The target is a ribonuclease P protein component from a gammaproteobacterium, the protein partner of an RNA enzyme that trims precursor tRNAs.

Target sequence: MGQPRNPARKPGGLTRAQRLTKRTEFDSILQDADIRLTRFPVRLVAKANTLGFARLGTIVAKRNVRSAVDRNRVRRLLREWFRAHADRFRSYDIVLFVRDYSKPGDQLKATLENVLQDWDRRINKLGT

The binder is a nanobody of 112 residues, with three binding loops called CDR1, CDR2 and CDR3.

Starting sequence: EVQLVESGGGLVQAGGSLRLSCVASGIDISADLMAWYRQPPGNERDWVATIVDDDTTYADSVKGRFTVSRDNAKNTLYLQMNSLEPEDTATYYCWDFMNDIWGQGTLVTVSS

Predicted structure:
């Protein structure tokens, strides 16, 4: 049976290997990050790993992003943004912290573009 | 000026308790990830505890004995330390992740 439109689930998530899941990994990156970038309301910290690919952890502040729906939307936006640019993150473990979120999410996307430009400048300067 | 100022350190006997305070000025820490670190004499700084919103995590060495909390109305972070041991002797620092700011520290000495 063919469907004129297939509402397939959009692939936008990270593989399990690309996710930081252990609390000790988060804490190690927060403490000893090699790269720290801030574009309010976003902070990115990163620590080199030996995996040959990048991993992502996300923290979304509940006080200012109070709706669980909005927090999940922010996490999805962050994961989609990371996945779209994963090769540019080389072999780094990345933690993204989002303090605030405004609807619609276009402001967050613009901020993430600025974070990515800062990342590229930092990585190109390091030669890594 | 943005500052974090720790207080509440002092000399206490093993088994005792202390409550540390970290008062923030110039920034609103209520939505920030905050942490406590400590530096034992002659050693590197060690992570103690982290709080974001109401979610807390602790180093294994202090779990069950220390509790981090905050009072958003007072813009203040707390560390309640119970069942203190001589190995807890250190200068304790608070840290604001978003702004990457440290306090000057408060000394805790635990005597046996």
């Amino acid at each position: 049976m063919g469907q004129p439109r297939n509402p397939a689930r959009k692939p936008g998530g990270l593989t399990r290997a690309q996710r930081l899941t252990k609390r000790t990994e988060f804490d190690s990156i927060l403490q000893d990050a090699d790269i720290r970038l801030t574009r309010f309301p976003v902070r990115l910290v990163a620590k080199a790993n030996t995996l040959g690919f990048a991993r992502l952890g996300t923290i979304v502040a509940k006080r200012n992003v109070r709706s669980a729906v909005d927090r999940n939307r922010v996490r999805r936006l962050l994961r989609e943004w990371f996945r779209a640019h994963a090769d540019r993150f080389r072999s780094y473990d990345i933690v993204l912290f989002v303090r605030d979120y405004s609807k619609p999410g276009d402001q967050l996307k613009a901020t993430l573009e600025n974070v990515l430009q800062d990342w590229d400048r930092r990585i190109n300067k390091l030669g890594t | 000026e943005v500052q974090l100022v720790e207080s509440g350190g002092g000399l206490v006997q093993a088994g005792g308790s202390l409550r540390l305070s970290c008062v923030a000025s110039g920034i609103d820490i209520s939505a920030d990830l905050m942490a406590w670190y400590r530096q034992p004499p002659g050693n590197e700084r060690d992570w103690v505890a982290t709080i974001v919103d109401d979610d807390t995590t602790y180093a294994d060495s202090v779990k069950g004995r220390f509790t981090v909390s905050r009072d958003n109305a007072k813009n203040t972070l707390y560390l309640q330390m119970n069942s203190l041991e001589p190995e807890d002797t250190a200068t304790y620092y608070c840290w604001d992740f978003m702004n990457d700011i440290w306090g000057q520290g408060t000394l805790v000495t635990v005597s046996s």

The target's site spans a helix (R23, F26, D27, L30, Q31), strands (including T38, V42, R43, V45, I59 and F97) and loops (F40, P41, V60 to N64, and R99). It mixes hydrophobic side chains with many positive charges. Numbering runs sequentially along each chain, without an antibody scheme.

Every structure and change in binding described here is computed, not measured. Each design edits the reference, meaning the best binder so far, and is compared with it.

## Design 1: T57R/M98W

With T57R/M98W, predicted binding is stronger than for the starting sequence. In CDR2, R57 still rests against target R23, despite their like charges, and adds a salt bridge to D27. In CDR3, W98 keeps methionine's contacts with target F40, P41, R43, F97 and R99, and its broad ring also reaches T38 and V42.

Elsewhere, binder A31 gains a backbone hydrogen bond to target R99, while binder D32 and D100 lose their salt bridges to R99 and R43. Either edit could explain the gain, and both enter the new reference.

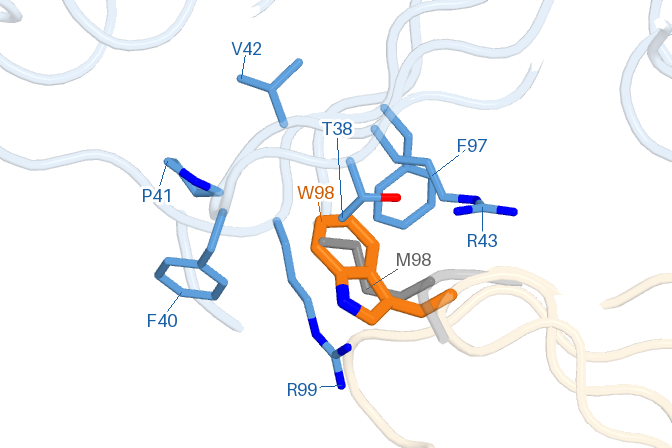
M98W beside target T38, F40, P41, V42, R43, F97 and R99, with the old side chain gray, the new one orange and the target blue. Here and below, any dashes link polar atoms that lie close in one sampled model; a bond that most other predictions lack is treated as absent in the text.

## Design 2: W98M

Reversing one edit with W98M gives a design that ranks far lower. Methionine loses touch with target T38 and R43, and the binder's framework residues Y37 and W47 come away from Q31 and D27. The two lost salt bridges return but do not compensate. Tryptophan's large, rigid surface probably helps seat the whole nanobody.

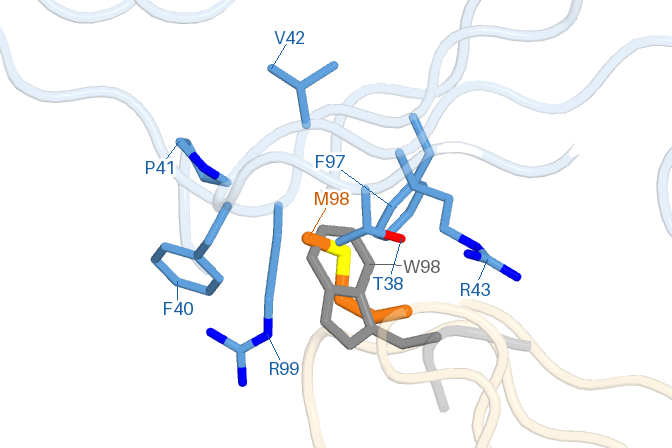
W98M among target T38, F40, P41, V42, R43, F97 and R99.

## Design 3: F97L

F97L makes predicted binding much weaker. The binder's F97, in CDR3, lies against target L30, R43, V45 and F97. Leucine keeps the backbone hydrogen bond to R43 but packs only against target F97. It is hydrophobic too, but seems too small to fill the space the ring occupies.

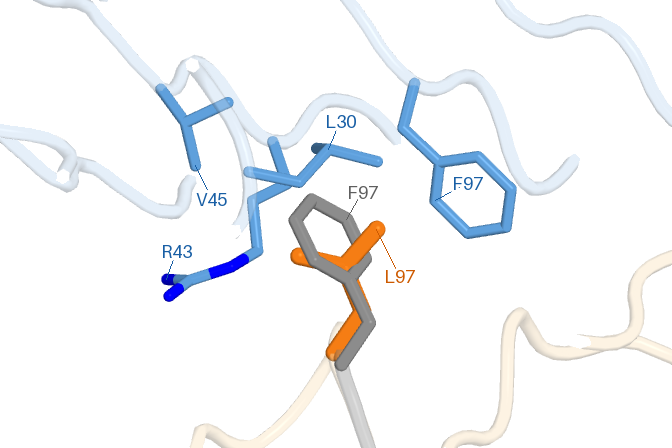
F97L with target L30, R43, V45 and F97.

## Design 4: L33F/W98F

The pair L33F/W98F ranks far below the reference. In CDR1, L33 only grazes target L30, I59 and F97, whereas F33 presses against L30 and I59. F98 touches the same target residues as tryptophan, though with a smaller ring, and binder A31 loses its hold on R99. Crowding at 33 or a looser fit at 98 could be responsible, and this design cannot separate them.

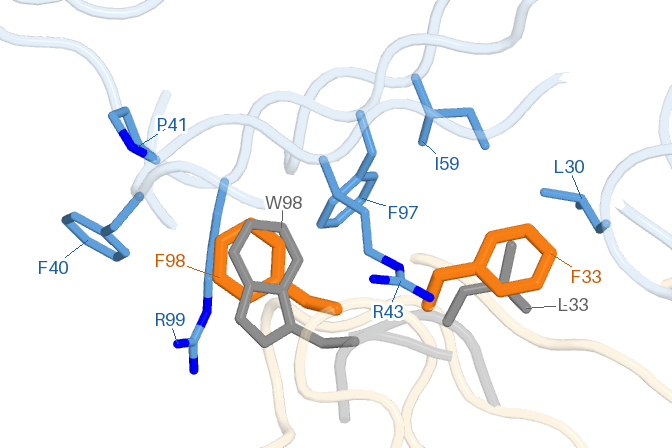
W98F and L33F near target L30, F40, P41, R43, I59, F97 and R99.

## Design 5: F97L/W98M

Predicted binding is far weaker for F97L/W98M. No reliable arrangement of the complex emerges, so there are no new contacts to read. Each edit is costly alone, and together they remove both aromatic rings that CDR3 sets against the target's hydrophobic patch.

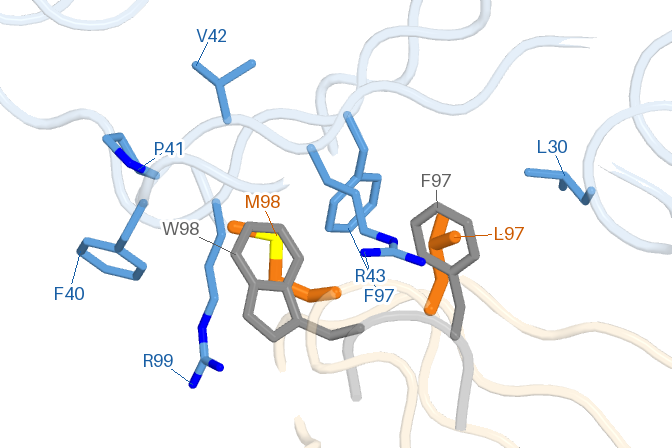
W98M and F97L with target L30, F40, P41, V42, R43, F97 and R99.

## Design 6: A31Q

A31Q ranks lower than the reference. This CDR1 alanine nestles against target R63 and R99, and its backbone hydrogen-bonds to R99. Glutamine trades those contacts for hydrogen bonds to target N64 and D100. Binder D28 and S30 also lose hydrogen bonds, and binder R70 comes near the like-charged target R63. The longer side chain appears to disturb the loop's fit.

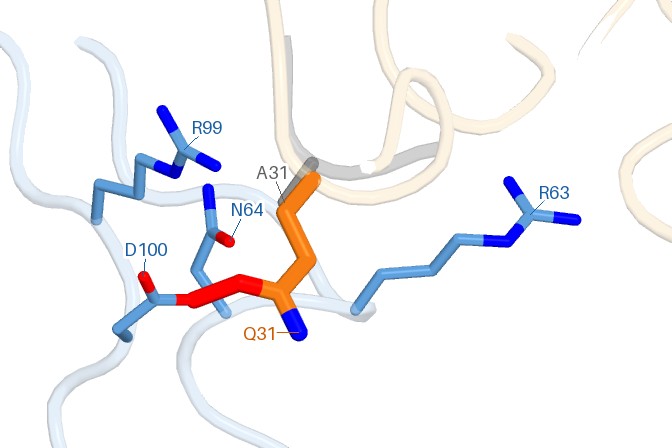
A31Q beside target R63, N64, R99 and D100.

## Design 7: R57S/F97L

Combining R57S with F97L weakens predicted binding greatly. Serine replaces the salt bridge to target D27 with hydrogen bonds to D27 and R23. L97 reaches target L30 this time, but still lacks the ring's packing against R43 and V45. Since F97L alone causes a large drop, little can be concluded about serine.

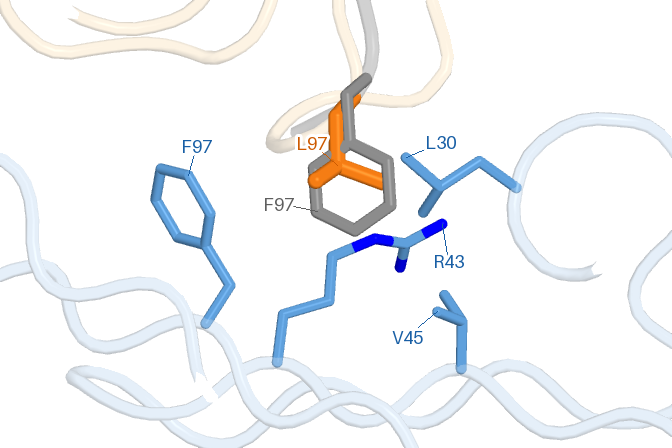
F97L against target L30, R43, V45 and F97.

## Design 8: S30E/D53R

S30E/D53R ranks much lower, and its placement on the target is uncertain. In the reference, S30 in CDR1 hydrogen-bonds to target R63, and D53 in CDR2 bonds to the backbone of K62. Arginine at 53 would bring positive charge to an already positive loop, while glutamate at 30 may be too bulky. Neither explanation is tested separately.

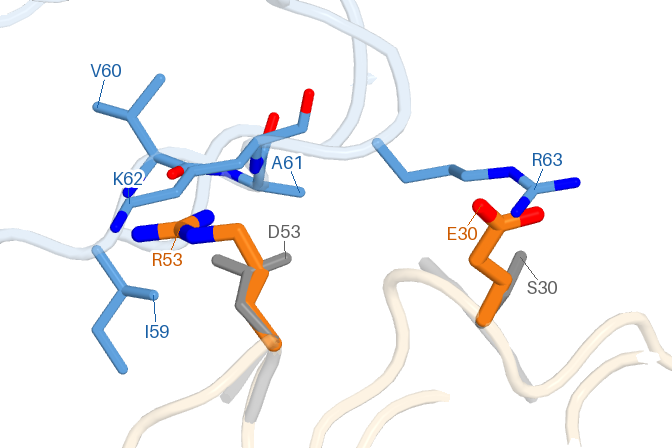
D53R and S30E, laid onto the reference's pose, near target I59, V60, A61, K62 and R63.

## Design 9: S30A

S30A strengthens predicted binding. Alanine gives up serine's hydrogen bond to target R63 but still packs against it. Around it, binder D28 exchanges a backbone bond to R99 for a salt bridge with R63, and binder D54 pairs with K62. Binder A31 gains a backbone bond to N64 while losing its packing on R99.

Removing the hydroxyl may free target R63 for a charged partner, so a hydrogen bond is not always worth keeping. This design becomes the reference.

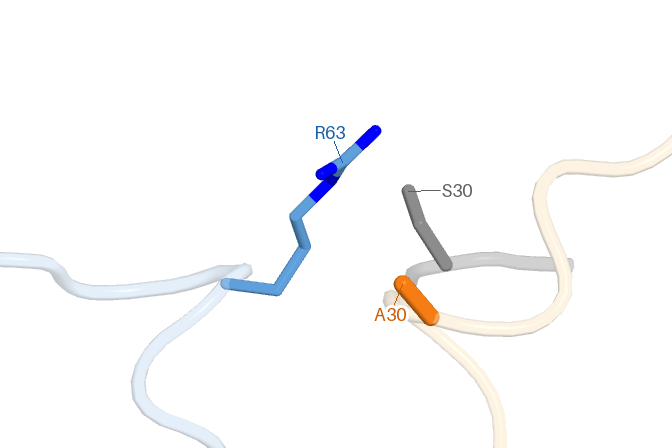
S30A next to target R63.

## Design 10: A30E/D53L

With A30E/D53L, the design ranks far lower and has no dependable pose. Glutamate replaces the small side chain against target R63. Leucine replaces an aspartate that packs against A61 and K62 and bonds to the K62 backbone, and its side chain cannot accept a hydrogen bond. Both designs with E30 fare poorly, but both also lose D53, so the cause stays open.

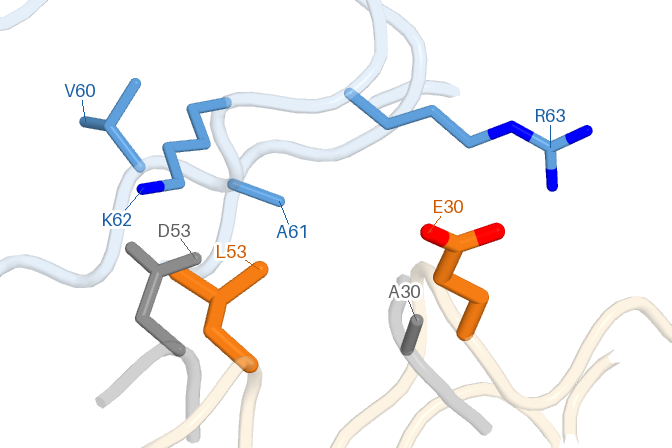
D53L and A30E by target V60, A61, K62 and R63.

## Design 11: T50H/W95L

Predicted binding is weaker with T50H/W95L. T50 in CDR2 hydrogen-bonds to target D27, whereas histidine merely brushes D27 and L30. In CDR3, leucine loses W95's light contact with target L30 and R36. Binder L33 also slips off L30, although binder D100 regains its salt bridge to R43. A looser hold on the helix may explain the drop, with either edit contributing.

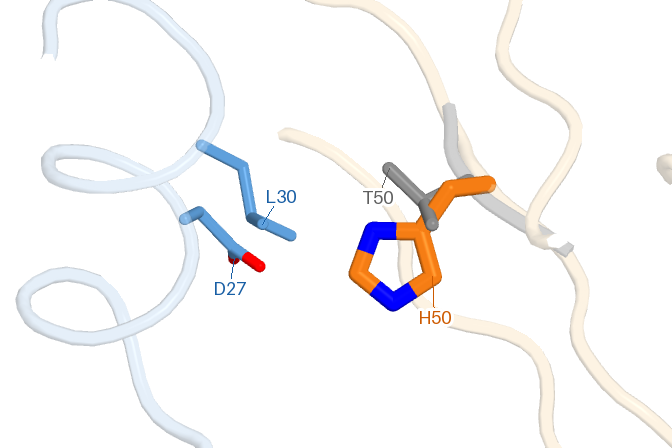
T50H near target D27 and L30.

## Design 12: A31D

A31D ranks far below the reference. Aspartate keeps alanine's packing against target R63 and its backbone bond to R99, still hydrogen-bonds to N64, and adds a salt bridge to R99. These contacts look favorable and do not explain the result. As with glutamine, a larger polar group may cost more in crowding and lost hydration than it repays.

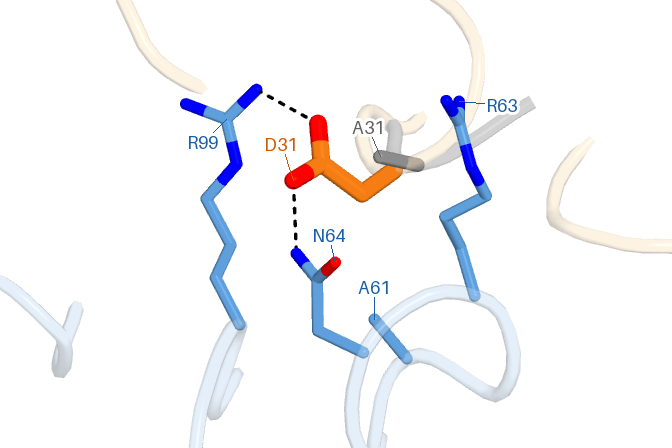
A31D among target A61, R63, N64 and R99.

## Design 13: F97Y

F97Y leaves predicted binding much weaker. Tyrosine keeps all of phenylalanine's contacts with target L30, R43, V45 and F97, and only binder A31's backbone bond to R99 disappears. The added hydroxyl may be buried in hydrophobic surroundings without a partner. Together with leucine, this suggests a pocket that is particular about both shape and polarity.

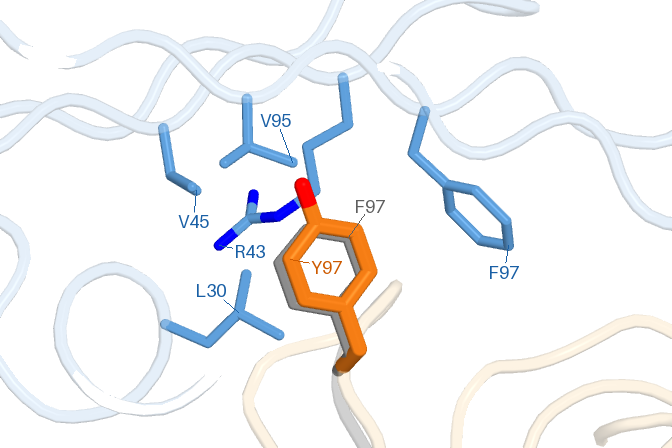
F97Y with target L30, R43, V45, V95 and F97.

## Design 14: R57T

After R57T, the design ranks about level with the reference. Arginine lies along target R23, F26 and D27 and forms a salt bridge with D27. Threonine keeps the R23 contact and hydrogen-bonds to D27 instead, while binder D54 loses its bridge to K62. Either polar side chain seems to serve, which points to M98W as the main source of the gain in design 1. The reference keeps R57.

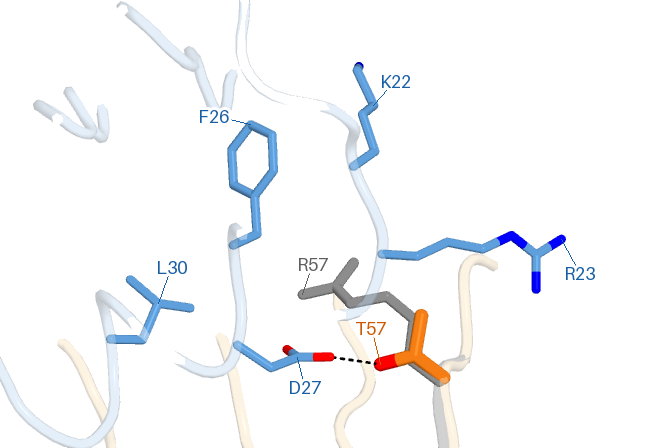
R57T beside target K22, R23, F26, D27 and L30.

## Design 15: W98M

W98M, now made alongside A30, again gives far weaker predicted binding. Methionine once more misses target T38 and R43. Binder A31 loses both backbone hydrogen bonds, and binder Y37 leaves Q31. The preference for tryptophan thus holds with either serine or alanine at position 30.

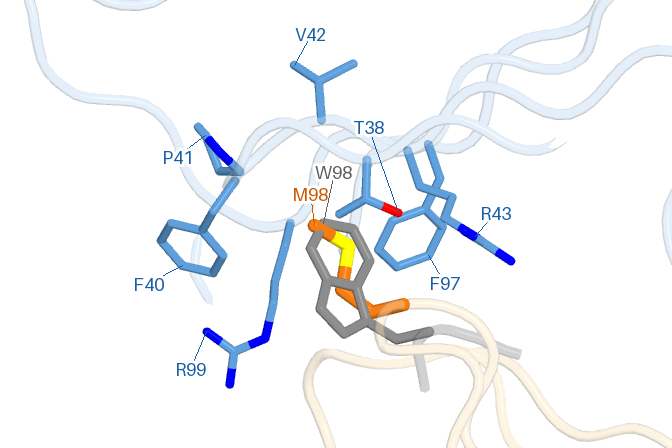
W98M with target T38, F40, P41, V42, R43, F97 and R99.

## Design 16: D28S/L33D

The double edit D28S/L33D ranks much lower, and the prediction settles on no clear binding mode. Serine cannot reproduce D28's salt bridge with target R63. Aspartate would put a charge where L33 meets the hydrophobic target L30. Either change could plausibly unseat CDR1.

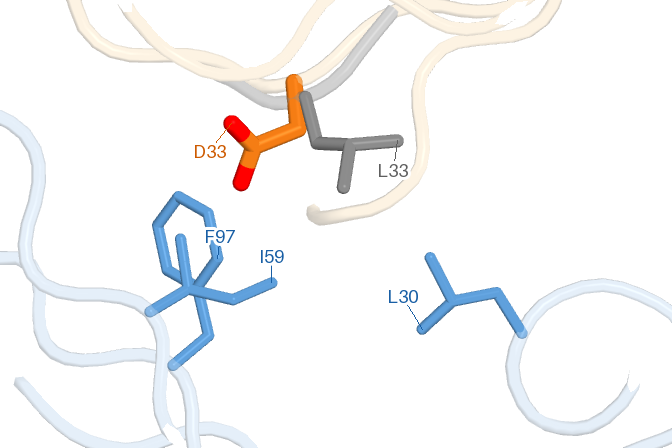
L33D, laid onto the reference's pose, near target L30, I59 and F97.

## Design 17: D53W

Predicted binding falls steeply with D53W. Tryptophan extends the packing from target A61 and K62 to I59, V60 and F97, but loses the hydrogen bond to the K62 backbone. Binder A31 also loses its bond to N64. The extra hydrophobic contact apparently cannot replace a short acidic side chain suited to this positive loop.

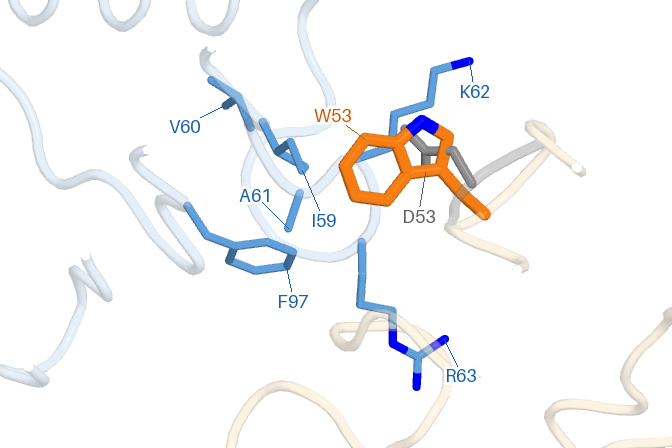
D53W against target I59, V60, A61, K62, R63 and F97.

## Design 18: A31Y/D53E

A31Y/D53E ranks far lower. Tyrosine still touches target R63 but loses the backbone bonds to N64 and R99, and binder A30 comes off R63. Glutamate preserves the charge and the bond to the K62 backbone, though it no longer packs against A61. Bulk at 31 is a likely problem, given the earlier edits there, but glutamate's extra length may matter too.

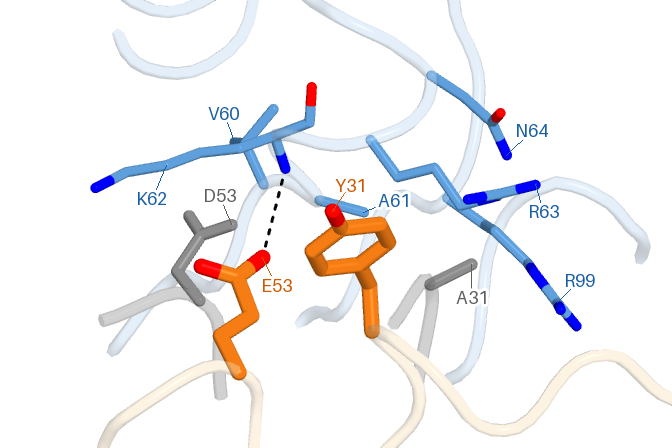
D53E and A31Y near target V60, A61, K62, R63, N64 and R99.

## Design 19: L33F

On its own, L33F makes predicted binding much weaker. Phenylalanine keeps leucine's contact with target L30 and adds I59, so the contacts alone give no reason for the loss. The rigid ring may crowd the interface. This edit could account for the drop in design 4, leaving the effect of W98F unresolved.

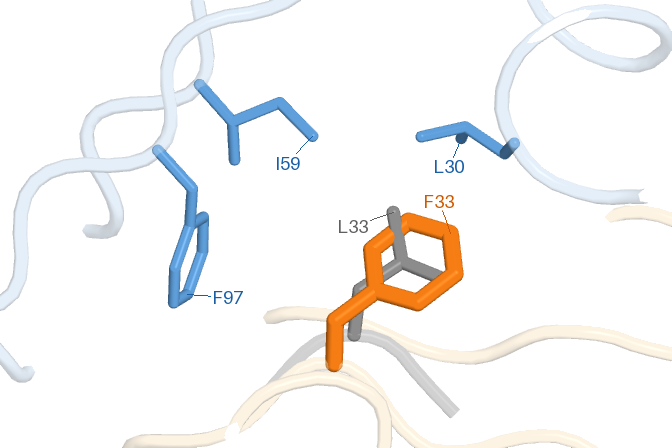
L33F beside target L30, I59 and F97.

## What the target wants

The best design overall is design 9, which carries S30A/T57R/M98W. It ranks far higher than the starting nanobody, and its interface is predicted with confidence.

Final sequence: EVQLVESGGGLVQAGGSLRLSCVASGIDIAADLMAWYRQPPGNERDWVATIVDDDTRYADSVKGRFTVSRDNAKNTLYLQMNSLEPEDTATYYCWDFWNDIWGQGTLVTVSS

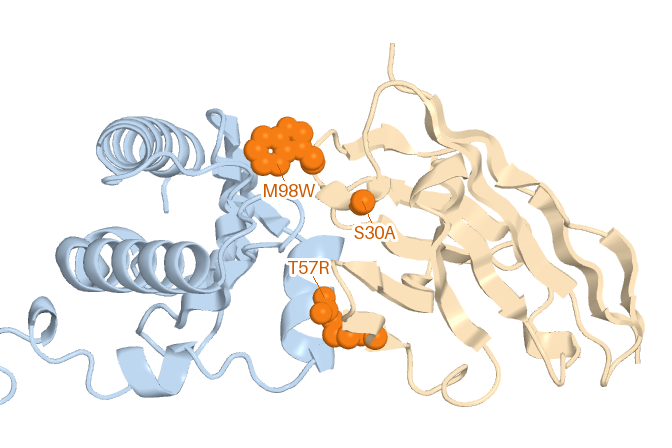
The whole final complex, with the target pale blue, the binder pale orange and side chains that differ from the start as orange spheres.

The predictions favor two aromatic anchors in CDR3: phenylalanine at 97 against target L30, R43, V45 and F97, and tryptophan at 98 across T38, F40 to R43, F97 and R99. In CDR1 they favor small alanines at 30 and 31 beside target R63, and leucine at 33 against L30.

Around that core, the favored design pairs binder D28 and D54 with target R63 and K62, and bonds the short, acidic D53 to the K62 backbone. Binder T50 and either arginine or threonine at 57 engage target D27, while framework Y37 and W47 rest on the helix.

The predictions argue against leucine or tyrosine at 97, methionine at 98, larger side chains at 31, phenylalanine at 33 and tryptophan at 53. An extra contact or salt bridge is no guarantee of stronger predicted binding, because fit appears to matter more.